The target was a Uma2 family endonuclease from Alsobacter: MAEAAQAQAMMNVAEYLSFADAHPQQRFELLAGIPVAMAPATINHSQIAGNIDAACRRQVRDRGCQSYQGAGVASADEASFLPQPDVMVRCGPVDGRRRWVSDPIVVMEVLSPSTMADDRGYKLTTYMDFQSLRHLALVDQDEVRVEHWARSDQGVWSEGPEVLNSLESRLVLTAVGADLPLSEIYAGVTFR

The starting minibinder was: MESDKERTERELYESFSRFAVKLEKAFKKKVKETGDPEFQLLSFELIQEIYSKFEEFMERYSRR

Modelled complex:
């Protein structure tokens, strides 16, 4: 599906939203102008995303920030990109009727086999273009591993990720004052 | 306490990710410069294959 769509004319955000509304039983993201179907979540995926969202929401609310699951993100400079990250944190008021925000501070994606290349390739580098973004984390669902890129106060992204692969490790999101132990991120998750 | 195997896995993911991000940025820049949809498709497919092969290697290494 995605490969055939990639050979077609690119959509802008408005065209994409009309397309997505015409297909209400399937969730999509707009990646490089192409609507890409989102894989059904596994139980582990759902549990990990829920653990992260709950921990973030609890820790960031006193700074005027909020945690969102599956909210669309787009910028004025990227007319062809509207992902729906598993967890996103931003601060300040928002119009609850909007279909996307443009000022994420933290984005976290729980990796699945069908989307892993997208999350580590095009999506990762395109997220890095958001001027507001300070933290980007890729969270594996099949083993304990979090890959964390951080942006300095001077706007410079780390050259590679900090890889956290122990339950005793902590994902520290200084820009929003959150500190998430991997034991909490993976709480109740069983690996096979 | 990080084992030698865990340290190796961490370091390999860090190194591979650094390489892949640099490559993807180069492709993305060229796509923006040319607007060439064939190049965009080919580069997307290549990056997908590179990640897939790396994950395949890491899965086999992790089982040992």
């Amino acid at each position: 599906m995605a490969e055939a769509a990639q050979a077609q004319a690119m959509m802008n955000v408005a065209e994409y939203l009309s397309f997505a509304d015409a297909h209400p039983q399937q969730r999509f993201e707009l990646l490089a102008g192409i609507p890409v179907a989102m894989a059904p979540a596994t139980i582990n995926h759902s549990q990990i995303a829920g653990n992260i969202d709950a921990a973030c929401r609890r820790q960031v609310r006193d700074r005027g920030c909020q945690s969102y699951q599956g909210a669309g993100v787009a910028s004025a400079d990227e007319a062809s990109f509207l992902p729906q990250p598993d967890v996103m944190v931003r601060c300040g008021p928002v119009d609850g009727r909007r279909r996307w925000v443009s000022d994420p501070i933290v984005v976290m994606e729980v990796l699945s086999p069908s989307t892993m290349a997208d999350d580590r390739g095009y999506k990762l580098t395109t997220y890095m273009d958001f001027q507001s973004l300070r933290h980007l984390a890729l969270v594996d669902q099949d083993e304990v591993r979090v890959e964390h890129w951080a942006r300095s106060d001077q706007g410079v992204w780390s050259e590679g990720p900090e890889v956290l692969n122990s339950l005793e490790s902590r994902l520290v999101l200084t820009a929003v004052g959150a500190d998430l132990p991997l034991s909490e991120i993976y709480a109740g998750v069983t690996f096979r | 306490m990080e084992s030698d195997k865990e340290r190796t896995e961490r370091e390999l993911y860090e190194s591979f990710s650094r390489f892949a991000v640099k490559l993807e940025k180069a492709f993305k820049k060229k796509v923006k410069e040319t607007g060439d949809p064939e190049f965009q498709l080919l580069s997307f497919e290549l990056i997908q294959e590179i990640y897939s092969k790396f994950e395949e290697f890491m899965e086999r290494y992790s089982r040992r």

All structures and binding effects described here were inferred by computation rather than observed.

## Mutant 1: F44I

F44I, in the binder's second helix, was predicted to favor binding strongly. The phenylalanine had only grazed target D118, whereas the isoleucine packed against target Y122. The compact, branched side chain probably fitted better beside that aromatic ring. This mutant became the template.

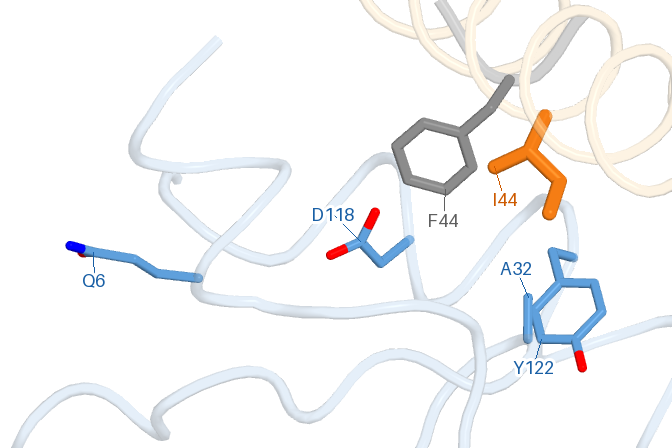
F44I near target D118 and Y122, with the old side chain gray, the new one orange and target residues blue. Here and below, any dashes link polar atoms that lie close in one sampled model; the discussion ignores those that don't recur across predictions.

## Mutant 2: E24D

With E24D, in the first helix, the binder was expected to grip the target about as well as the template did. Glutamate had lain against target G121 and T125. The shorter aspartate lost G121 but added a hydrogen bond to T125, apparently an even trade. The template was retained.

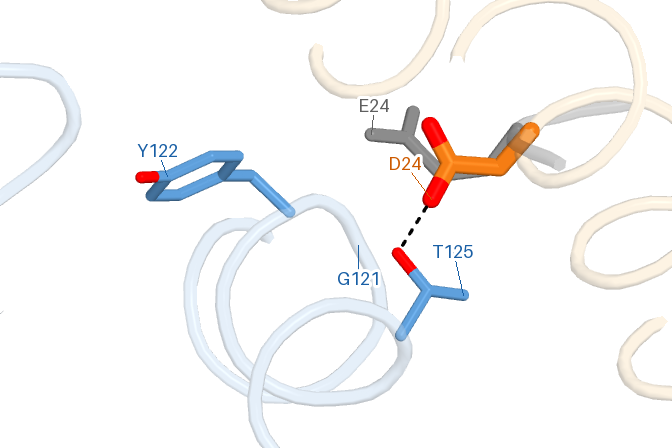
E24D with target G121, Y122 and T125.

## Mutant 3: K25Q

What K25Q produced in the model was essentially unaltered binding. Both side chains merely brushed target T125 and M128, so the positive charge seemed dispensable here. The replacement was not kept.

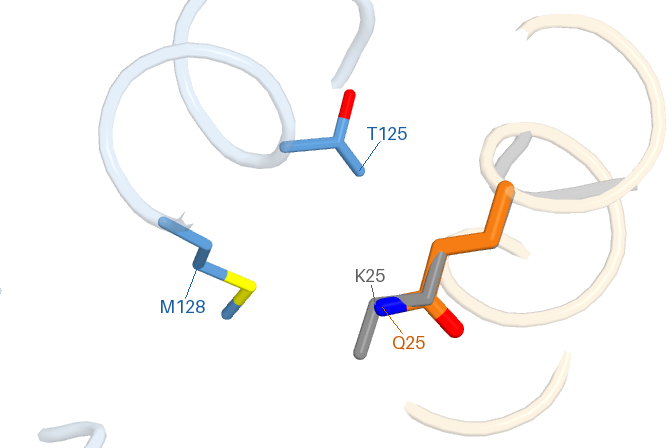
K25Q with target T125 and M128.

## Mutant 4: S62K

S62K, near the binder's C-terminus, favored predicted binding. Serine had made no lasting contact, but the longer lysine reached target E143, packing against it and forming a salt bridge. That pairing evidently outweighed any repulsion from nearby target R145, and K62 joined the template.

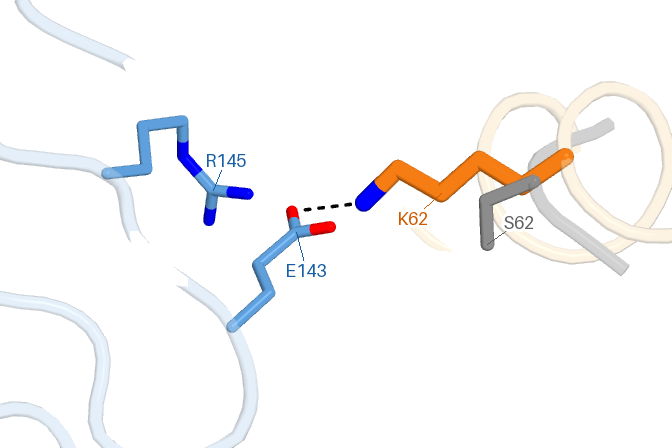
S62K with target E143 and R145.

## Mutant 5: Y13R/K28L/E55P

With Y13R/K28L/E55P, the computed grip was far worse, and no reliable bound arrangement emerged. In the template, binder Y13 had hydrogen-bonded to target R145, K28 had engaged target T125, T126 and D129, and E55 had paired with target R120. An arginine facing R145 could be repelled, and proline tends to disrupt helices, but this mutant could not single out a cause. It was discarded.

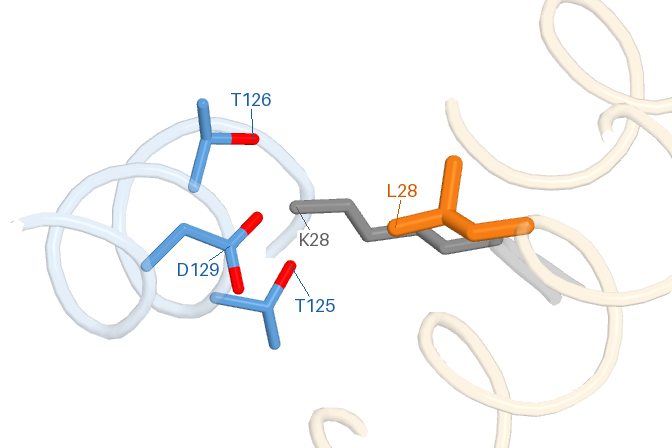
K28L laid onto the template's pose, with target T125, T126 and D129.

## Mutant 6: R18K

What R18K gave was about the same predicted binding. Lysine rested on target E159 and G160 as arginine had, suggesting that either long, basic side chain suited this loop. The template kept R18.

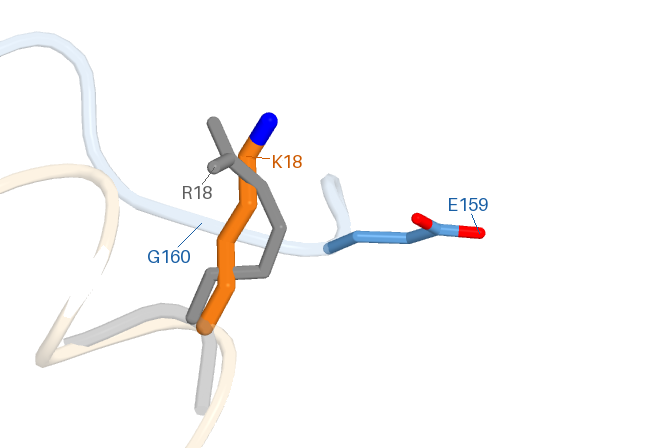
R18K with target E159 and G160.

## Mutant 7: Q40F

Q40F, in the second helix, strongly disfavored modelled binding. Glutamine had skimmed target M10, A32 and Y122, whereas phenylalanine packed against target L31, A32, I34 and Y122. Binder E24 also gained contact with Y122, but binder I44 lost its packing there, and binder K28 lost its hydrogen bond to target T126. The bulky ring may have displaced more useful interactions than it supplied. It was not adopted.

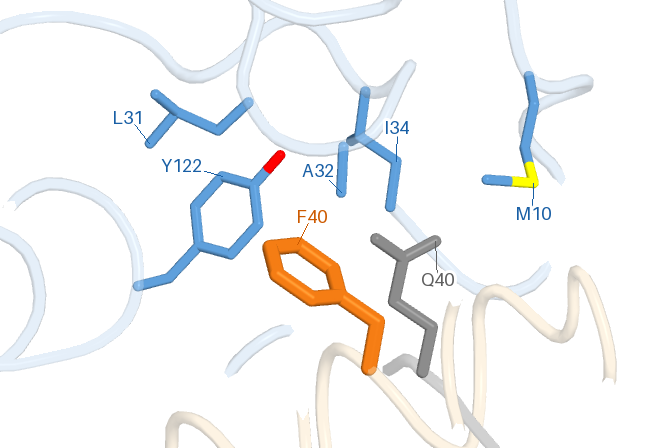
Q40F with target M10, L31, A32, I34 and Y122.

## Mutant 8: R18Q/E24L/I44V

With R18Q/E24L/I44V, the binder was predicted to hold the target far less well. Binder Q18 added a hydrogen bond to target E159, and L24 kept the packing on target G121 and T125, but the smaller V44 scarcely reached target Y122. Binder Q48 also lost its hydrogen bond to target D118. Looser packing on Y122 was a plausible cause, though not an isolated one. The template stood.

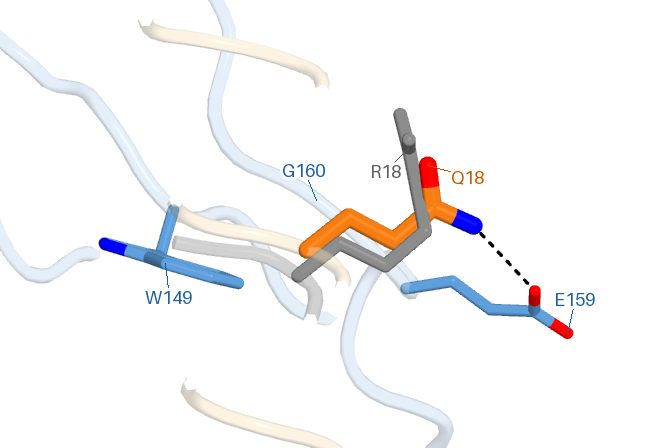
R18Q with target W149, E159 and G160.

## Mutant 9: E14L

What E14L produced was much weaker predicted binding, with no dependable placement on the target. The glutamate, in the first helix, had packed against target V163 and hydrogen-bonded to its backbone. A leucine side chain cannot form that bond, which may have helped position the helix. E14 stayed.

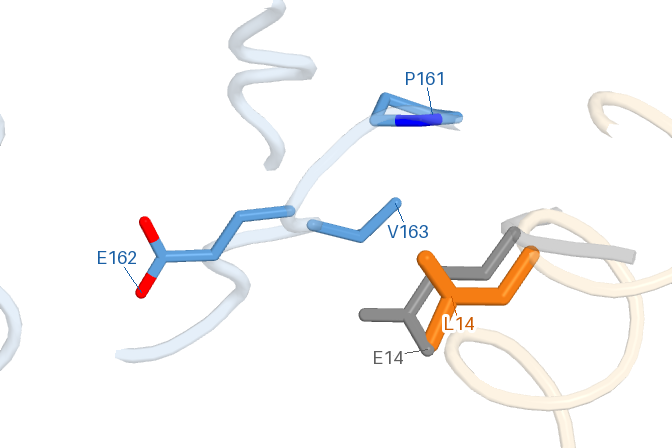
E14L laid onto the template's pose, with target P161, E162 and V163.

## Mutant 10: K28L

K28L on its own had a neutral influence on computed binding. Lysine's hydrogen bonds to the target's T125 backbone and T126, and its salt bridge with D129, gave way to leucine packing on target Y122 and T125. Binder V21 also gained contact with target M128. Nonpolar packing apparently compensated, suggesting that K28L alone did not account for mutant 5. The template kept its lysine.

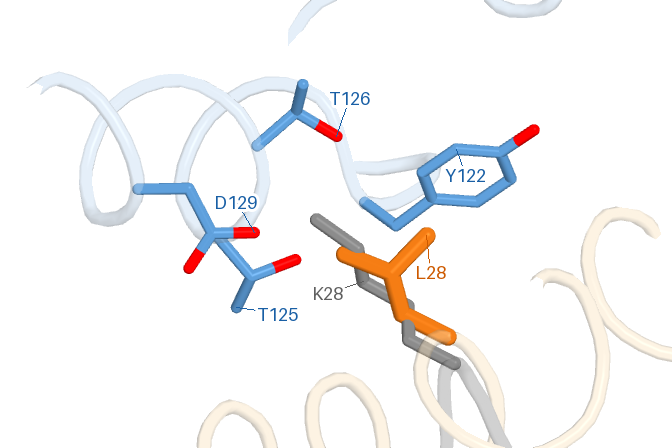
K28L with target Y122, T125, T126 and D129.

## Mutant 11: E14K

With E14K, the expected grip was far worse, and the model found no convincing complex. Lysine is long and polar, but it cannot accept a hydrogen bond from the backbone of target V163 as glutamate can. Together with E14L, this pointed to a need for a well-placed acceptor. The replacement was dropped.

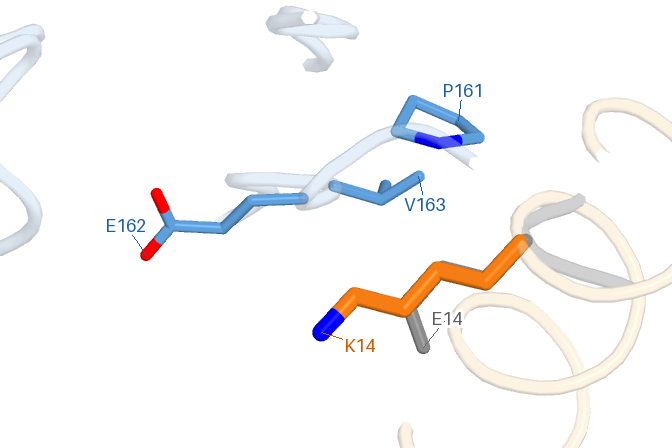
E14K laid onto the template's pose, with target P161, E162 and V163.

## Mutant 12: Q40E/Q48H/Y51D

What Q40E/Q48H/Y51D produced, all in the second helix, was tighter predicted binding. Binder E40 remained as peripheral as the glutamine. Binder Q48 had contacted target A117 and D118, whereas H48 packed on target T115 and M116 and hydrogen-bonded to D119. Binder D51 kept the tyrosine's hydrogen bond to the backbone of target R120, and exchanged packing on that arginine for a salt bridge with it and packing on D119.

Binder F16 and S17 also gained contacts with R120. A closer polar fit to this target loop probably helped, although no replacement could be credited separately. All three entered the template.

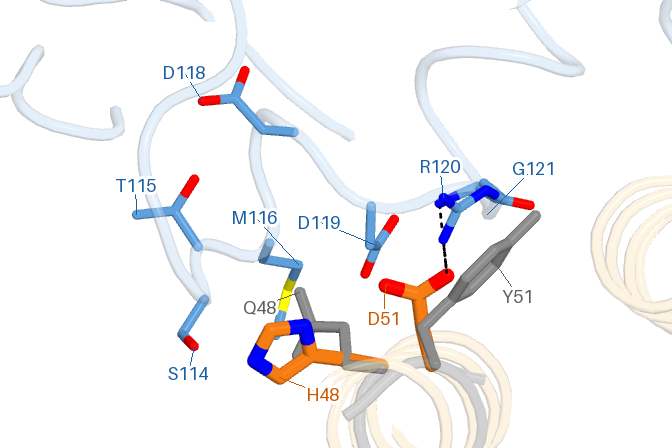
Y51D and Q48H with the target loop from S114 to G121.

## Mutant 13: D51S

D51S was computed to disfavor binding strongly, leaving no well-defined bound position. Aspartate and, earlier, tyrosine had each engaged both the backbone and the side chain of target R120. The small, uncharged serine could presumably supply neither the salt bridge of one nor the broad packing of the other. D51 remained.

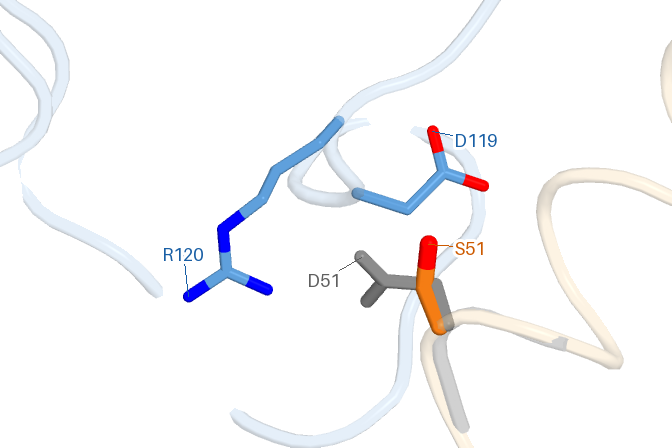
D51S laid onto the template's pose, with target D119 and R120.

## Mutant 14: Y13F/K25E/D51G

With Y13F/K25E/D51G, the predicted grip was far poorer, and the binder could not be placed with confidence. Y13F removed the hydroxyl available for bonding to target R145, K25E reversed a charge beside target T125, and D51G removed the side chain that held target R120. Given D51S, the last might have sufficed, but the effects were not separated. None was kept.

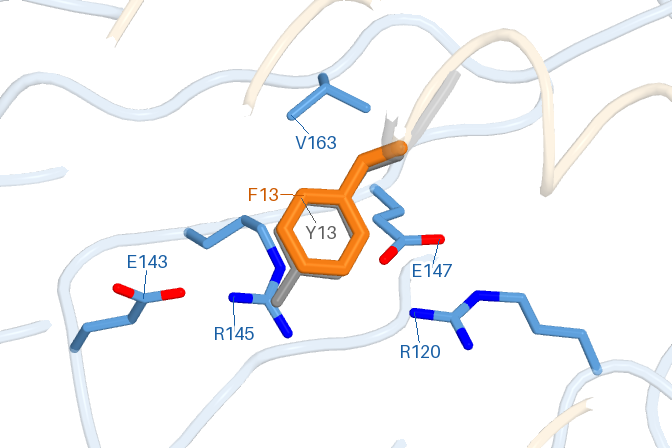
Y13F laid onto the template's pose, with target R120, E143, R145, E147 and V163.

## Mutant 15: A20G

What A20G yielded was weaker modelled binding. Alanine and glycine both made only glancing contact with target R120, and small shifts elsewhere offered no clear explanation. Glycine's flexibility may have destabilized the first helix. The template was unchanged.

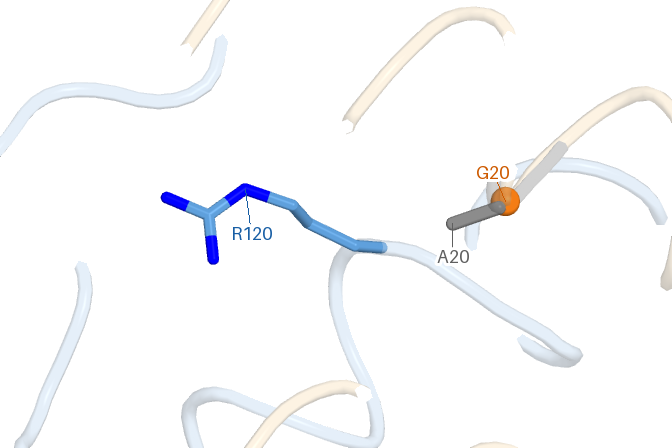
A20G with target R120.

## Mutant 16: F16S/I44K/F54M

F16S/I44K/F54M heavily disfavored predicted binding, and no credible complex resulted. Binder F16 had packed on target R120, F54 had lightly touched it, and I44 had rested on target M116 and Y122. Removing two aromatic rings and putting a charge against a nonpolar patch could each have contributed. The mutant was set aside.

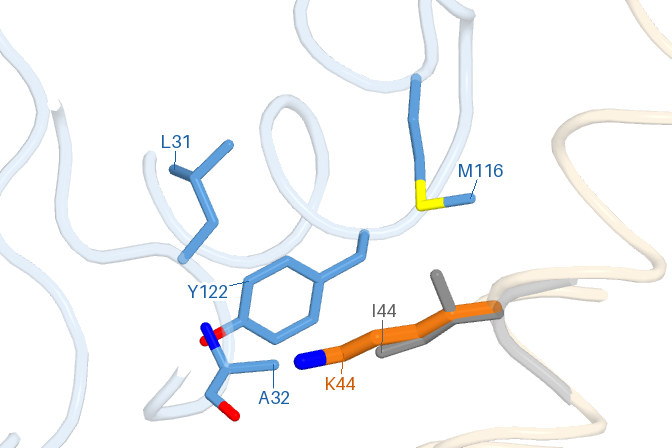
I44K laid onto the template's pose, with target L31, A32, M116 and Y122.

## Mutant 17: R10K/E14S/K28R

With R10K/E14S/K28R, the binder was expected to grip the target less well. Binder K10 preserved the packing on target V163 and N165, while R28 kept the salt bridge with target D129 and added a hydrogen bond to the backbone of target Y122. The short S14, however, lost the bond to the V163 backbone. That loss was the likeliest cause, consistent with the other position 14 mutants, but it was not tested alone. The template was retained.

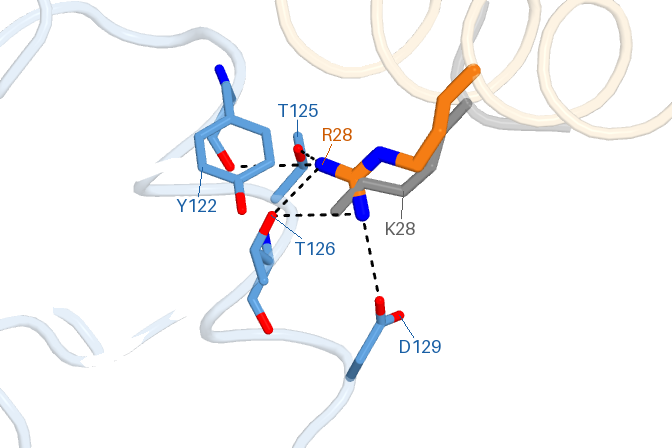
K28R with target Y122, T125, T126 and D129.

## What the predictions favored

The best design was mutant 12, carrying Q40E/F44I/Q48H/Y51D/S62K, and it was predicted to bind far better than the starting binder: MESDKERTERELYESFSRFAVKLEKAFKKKVKETGDPEFELLSIELIHEIDSKFEEFMERYKRR

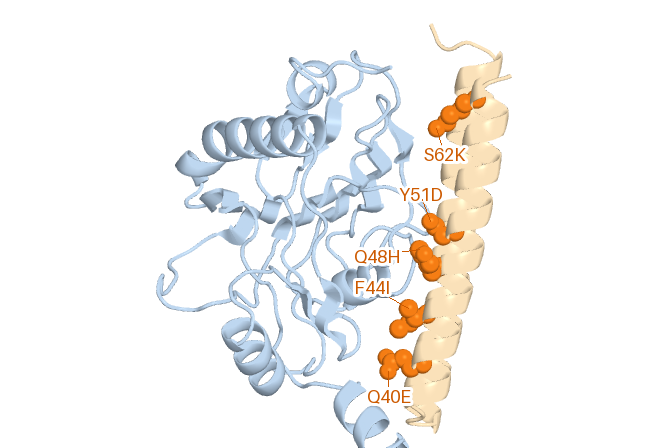
The final complex, with the target pale blue, the binder pale orange and the side chains that differ from the start as orange spheres.

The clearest preferences were for binder E14 to hydrogen-bond to the backbone of target V163, for I44 to pack on target M116 and Y122, and for position 51 to hold target R120 by both backbone and side chain, as aspartate did. A lysine at binder position 62, paired with target E143, added to these.

Binder Y13 on target R145, F16 and E55 on R120, and H48 on D119 supported the modelled interface, although their individual worth was not established. Binder positions 18, 24, 25 and 28 tolerated the single replacements tried, with position 28 accepting either polar bonding or nonpolar packing.

The predictions argued against leucine or lysine at binder position 14, serine at 51, glycine at 20 and phenylalanine at 40. They favored preserving the contacts with target V163, Y122 and R120 over simply adding new ones.